# Nanobody design against a MerR family transcriptional regulator

The target was a MerR family transcriptional regulator from Alphaproteobacteria, possibly a single domain of it. Its site was mostly helical, with methionines and leucines lying among arginines and acidic residues. All structures and outcomes here were computed predictions, not laboratory measurements.

Target sequence: MTEVTTVHVLVGISRLAEMTGSTARALRHYEDAGLVRPHRTAAGVRQFTPAQCDLVAMIVRLRRCDLPLDVIRSLLTETCSDAERQTRLQAVLNERAQDLERKLKLVTATLKEAA

Starting nanobody: EVQLVESGGGLVQAGGSLRLSCAASGFTLSIQVTTWYRQAPGKEREWVAAIDEVGNTRYADSVKGRFTISRDNSKNTVYLQMNSLKPEDTAVYYCNVRALTSPFRFQDYWGQGTQVTVSS

Numbering is sequential along each chain, and residues are the nanobody's unless marked as the target's. Initially, CDR1 hydrogen-bonded to target R61, CDR2 formed salt bridges with target R61 and R64, and CDR3 covered the area around target M58. Each trial altered the parent sequence, the best design up to that point.

## Trial 1: R58->F, R105->N

Together, R58->F and R105->N were predicted to impair binding severely. In CDR2, R58 had hydrogen-bonded to the backbone of target G21 and S22, while R105 in CDR3 only grazed target D54. The variant could not be placed reliably. Phenylalanine cannot make those hydrogen bonds, though either change may have been responsible.

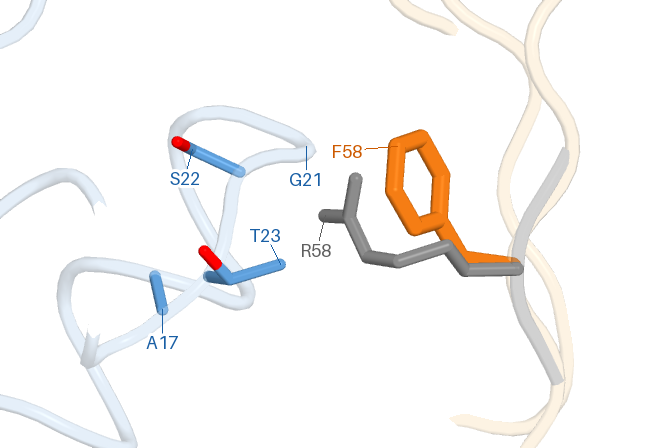
R58->F overlaid on the parent's pose near target A17, G21, S22 and T23, with the old side chain gray, the new one orange and target residues blue. These views use one predicted model apiece and draw its polar contacts as dashes; the text follows the consensus of the predictions, so the two can differ.

## Trial 2: L100->I

L100->I was predicted to impair binding sharply. This CDR3 leucine had rested on target M58, and its isomer gave no dependable pose. Branching nearer the backbone may have disturbed the loop's fit.

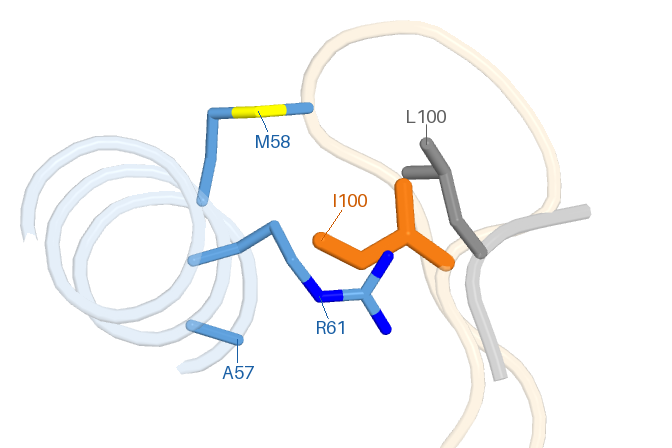
L100->I beside target A57, M58 and R61.

## Trial 3: L100->N

With L100->N, predicted binding was greatly impaired. The nanobody's position became uncertain, plausibly because a polar amide is a poor partner for the nonpolar target M58.

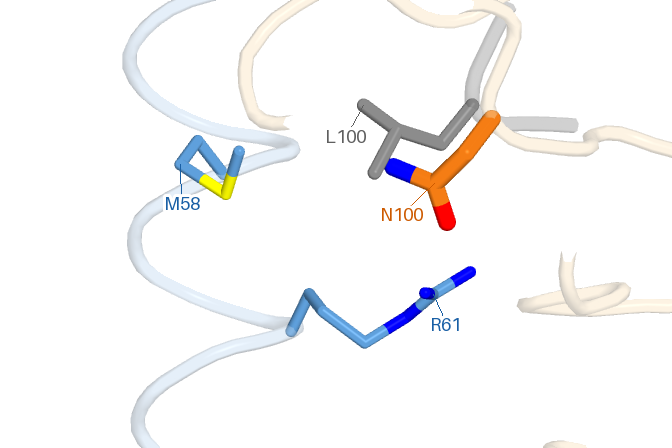
L100->N superposed on the parent's pose, with target M58 and R61.

## Trial 4: R98->I

R98->I was predicted to impair binding heavily. From CDR3, R98 had lain against target M19 and formed a salt bridge with target D54. No clear arrangement emerged with isoleucine, which probably lacked the reach and polar tip to serve both partners.

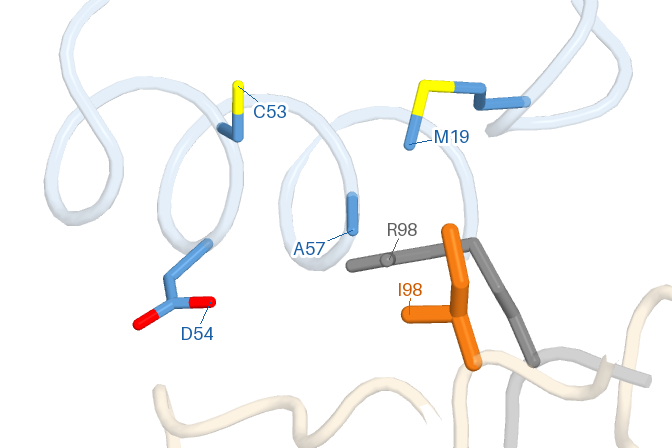
R98->I among target M19, C53, D54 and A57.

## Trial 5: R98->V

The change R98->V badly impaired predicted binding and left the pose unresolved. Valine is smaller still and offers target D54 no side-chain hydrogen bond, which fits the same explanation.

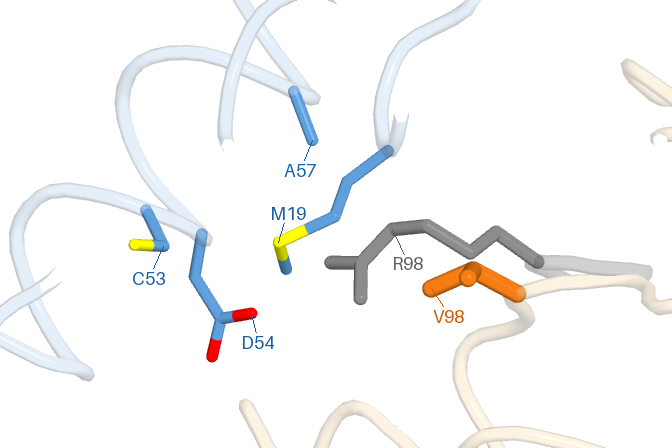
R98->V laid over the parent's pose, near target M19, C53, D54 and A57.

## Trial 6: P103->K

P103->K was predicted to impair binding substantially. The CDR3 proline had sat against target Q86, whereas the variant found no trustworthy placement. A positive charge may have been unwelcome near target R85 and L89.

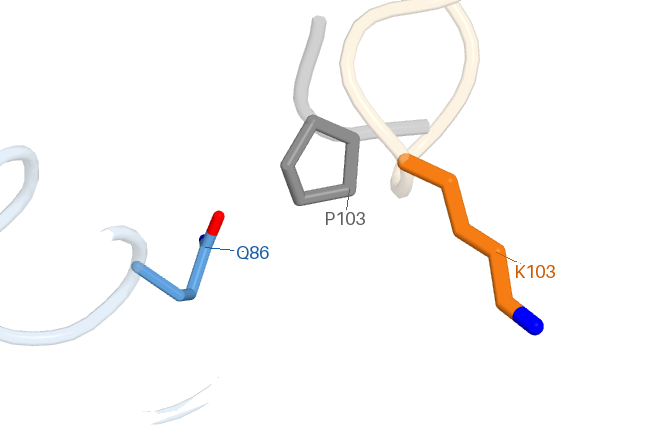
P103->K next to target Q86.

## Trial 7: E53->Q, F106->W

Combining E53->Q with F106->W was predicted to impair binding severely. E53 in CDR2 had formed salt bridges with target R61 and R64, and F106 in CDR3 had covered target A57 and M58. Lost charge, added bulk or both could explain why no convincing complex resulted.

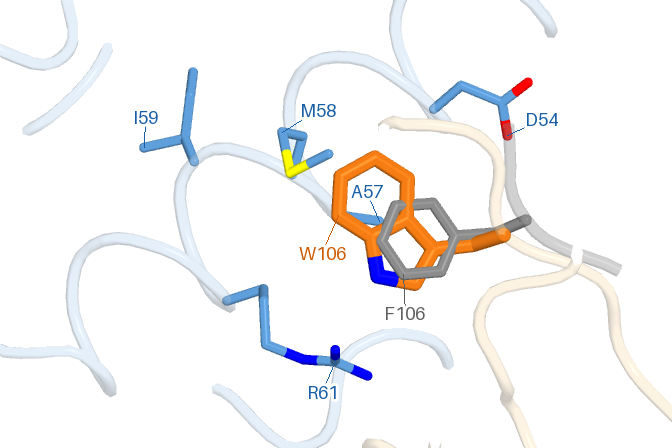
F106->W overlaid on the parent's pose, with target D54, A57, M58, I59 and R61.

## Trial 8: V54->A

After V54->A, predicted binding was strongly impaired, with no reliable pose. This CDR2 valine had only brushed target R64, so its contacts did not explain so large an effect.

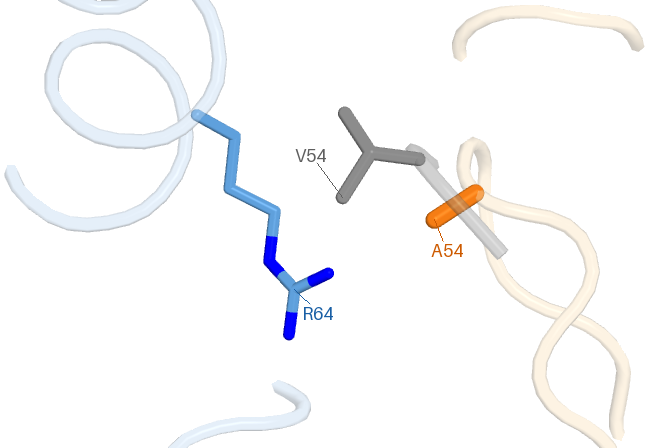
V54->A beside target R64.

## Trial 9: V33->Y, E53->W

V33->Y and E53->W were jointly predicted to impair binding greatly. V33 in CDR1 had nestled against target T20, and E53 had paired with target R61 and R64. The new geometry was uncertain, but two large rings may have crowded the interface as the negative charge was lost.

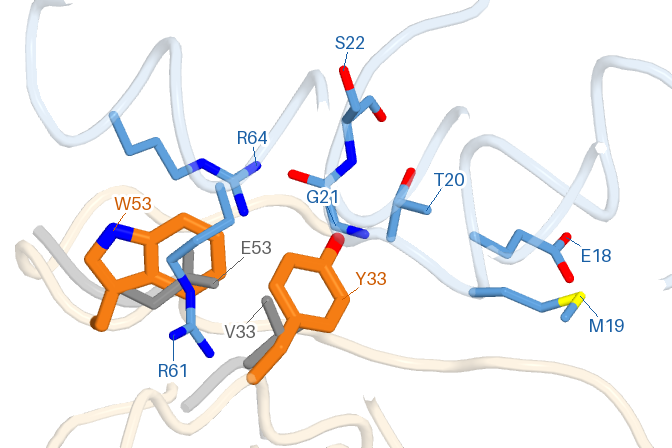
V33->Y and E53->W superposed on the parent's pose, with target E18 through S22, R61 and R64.

## Trial 10: R98->Q, L100->I

Pairing R98->Q with L100->I sharply impaired predicted binding. The variant could not be positioned with confidence, and glutamine could not supply the salt bridge to target D54. Since L100->I alone had fared similarly, glutamine's own effect remained unknown.

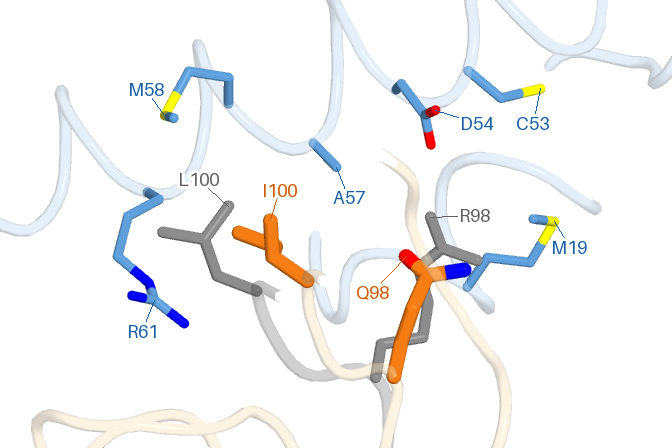
R98->Q and L100->I laid over the parent's pose, near target M19, D54, M58 and R61.

## Trial 11: E53->D, R105->F

E53->D with R105->F was predicted to impair binding heavily, leaving no well-defined pose. Aspartate kept the charge but may have fallen short of target R61 and R64. Phenylalanine also removed a positive charge near target D54, so the cause was ambiguous.

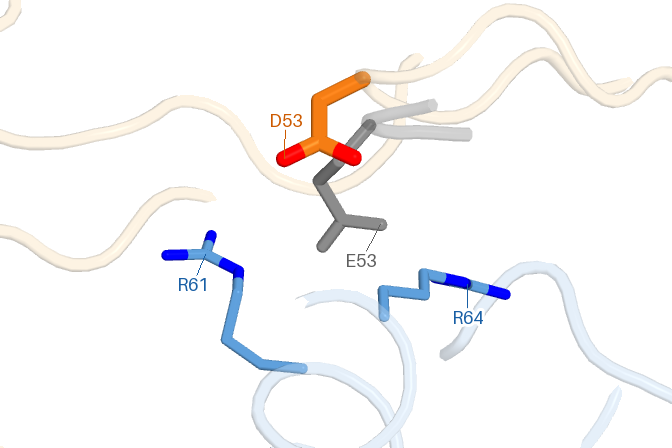
E53->D overlaid on the parent's pose, beside target R61 and R64.

## Trial 12: P103->I, F104->L

P103->I and F104->L left predicted binding about unchanged and were not kept. Position 103 shifted from target Q86 to target L89. F104 had spanned target M58, L76, R85 and L89, whereas leucine met target L55 and M58. Elsewhere, V54 settled against target R64 and F106 against target D54. The new packing apparently offset what was lost.

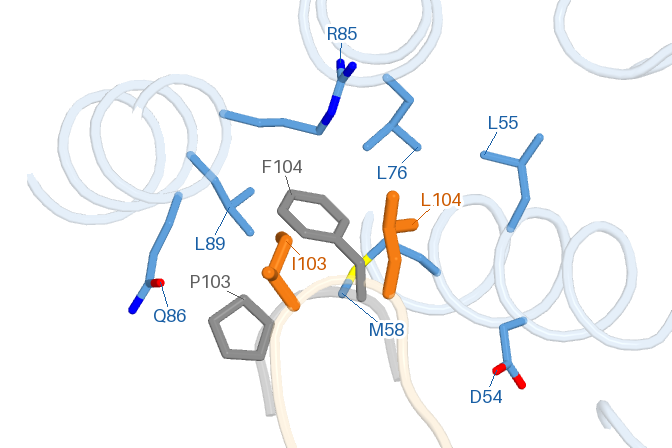
P103->I and F104->L among target L55, M58, L76, R85, Q86 and L89.

## Trial 13: Q32->N

Q32->N was predicted to improve binding and entered the parent sequence. The shorter CDR1 amide retained the hydrogen bond to target R61. New contacts appeared at the target's N-terminus: L4 and D108 made backbone hydrogen bonds with target T2 and T5 respectively, and Q107 leaned on target V4. The benefit may have been indirect, since the local contact did not explain it.

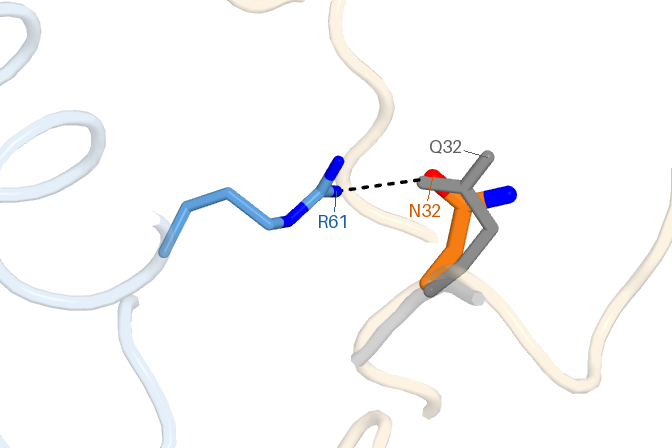
Q32->N next to target R61.

## Trial 14: R58->Y

R58->Y was predicted to impair binding severely. Arginine had rested on target S22 and hydrogen-bonded to its backbone, but tyrosine merely skimmed target G21 and R64. Although V54 gained contact with target R64, contacts with target T2, V4 and T20 disappeared. As with phenylalanine, a rigid ring seemed a poor substitute for a flexible donor at this target loop.

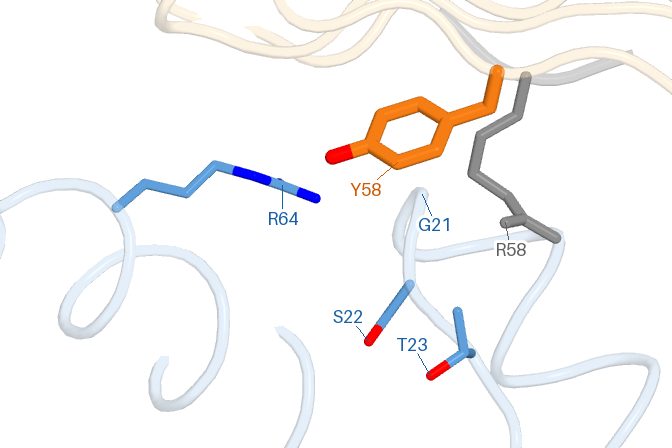
R58->Y near target G21, S22, T23 and R64.

## Trial 15: F106->W, D108->Q

With F106->W and D108->Q, predicted binding was greatly impaired and the pose became indeterminate. D108 in CDR3 had bonded to target T5 through its backbone, as glutamine also could. Tryptophan may therefore have been too bulky against target A57 and M58, although it was never tried alone.

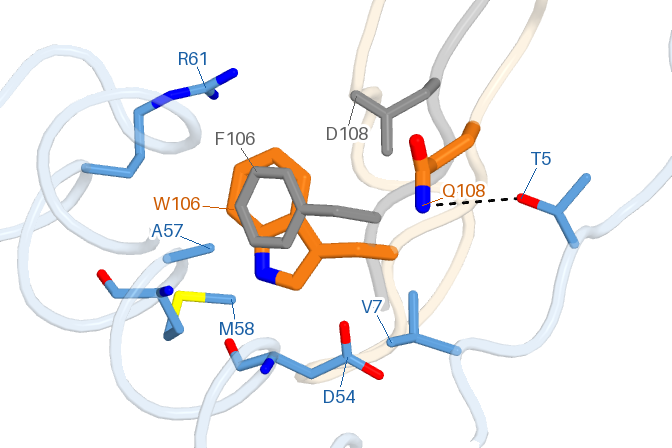
F106->W and D108->Q with target T5, V7, D54, A57, M58 and R61.

## Trial 16: F104->Y, Q107->T

F104->Y plus Q107->T was predicted to impair binding. Tyrosine stayed on target M58, L76 and L89 but lost target R85, while threonine gave up target V4. Contacts with target T2 and T5 also vanished. Either a hydroxyl in nonpolar surroundings or release of the target's N-terminus could have been the cause.

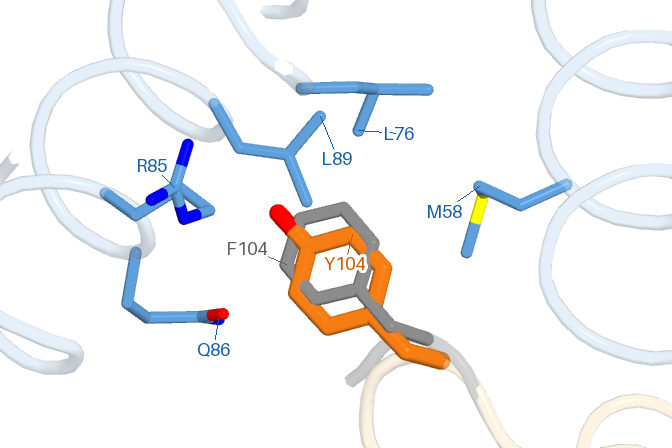
F104->Y among target M58, L76, R85, Q86 and L89.

## Trial 17: I31->D, R98->Y

Together, I31->D and R98->Y were predicted to improve binding, and both were carried forward. Position 31 in CDR1 kept its backbone hydrogen bond to target R61, whose charge may have suited aspartate. Y98 traded the salt bridge with target D54 for a hydrogen bond and covered target C53 and A57 as well as M19. Tyrosine plausibly supplied the reach and polar tip that isoleucine and valine lacked, though neither change was isolated.

Elsewhere, framework Y37 engaged target E18 and V33 reached target G21, while some packing against target E3, S22 and R61 was lost.

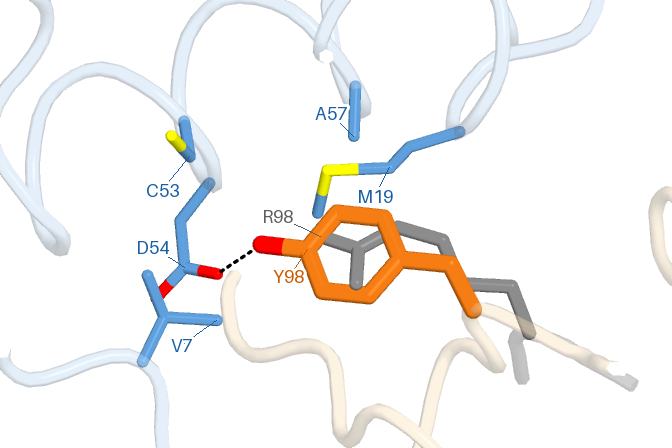
R98->Y near target V7, M19, C53, D54 and A57.

## Trial 18: V54->I, T101->V

V54->I with T101->V improved predicted binding, and both joined the parent sequence. Isoleucine pressed against target R64, which valine had scarcely reached, and N96 gained a hydrogen bond to target R15. Position 101 in CDR3 made no consistent target contact before or after. Extra packing along the arginine was a plausible cause, but V101 might have influenced loop shape.

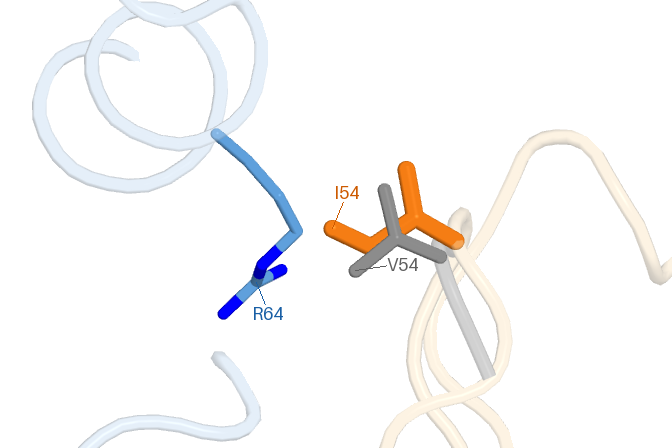
V54->I beside target R64.

## Trial 19: L100->F, R105->T

L100->F and R105->T were predicted to leave binding much the same and were not adopted. L100 by then lay against target R61, and phenylalanine added target M58. Threonine forfeited a salt bridge that R105 had developed with target D54. P103 moved from target Q86 to L89, and F104 exchanged target R85 and L89 for L55. Gains and losses may have cancelled.

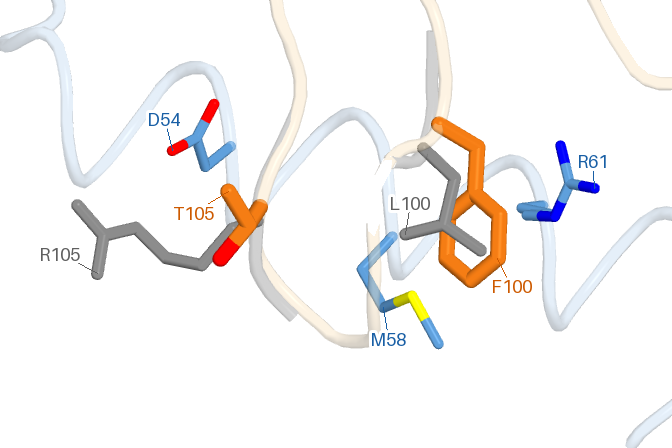
L100->F and R105->T with target D54, M58 and R61.

## The best design

The best design carried I31->D, Q32->N, V54->I, R98->Y and T101->V. Together they were predicted to improve binding greatly over the start, with a confidently modelled interface.

Final sequence: EVQLVESGGGLVQAGGSLRLSCAASGFTLSDNVTTWYRQAPGKEREWVAAIDEIGNTRYADSVKGRFTISRDNSKNTVYLQMNSLKPEDTAVYYCNVYALVSPFRFQDYWGQGTQVTVSS

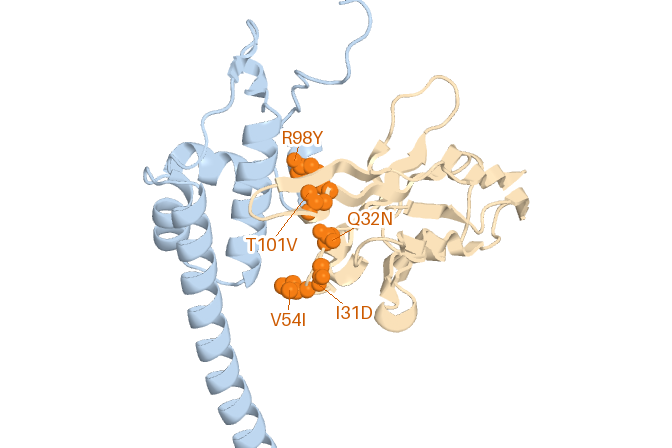
The whole final complex, with the target pale blue, the nanobody pale orange and side chains differing from the start as orange spheres.

## What this target wants from a binder

Around target R61 and R64, the predictions favored acidic residues at 52 and 53, asparagine at 32 and, as parts of paired changes, aspartate at 31 and isoleucine at 54. Position 98 suited a long side chain able to cover target M19 and hydrogen-bond to target D54, as tyrosine did. Nonpolar L100, F104 and F106 carried the packing on and around target M58, while framework Y37 and W47 met target E18.

The predictions disfavored isoleucine or valine at 98, isoleucine or asparagine at 100, alanine at 54, lysine at 103 and an aromatic ring in place of R58. Replacing E53 or enlarging F106 also looked unfavorable, although that evidence came only from paired changes.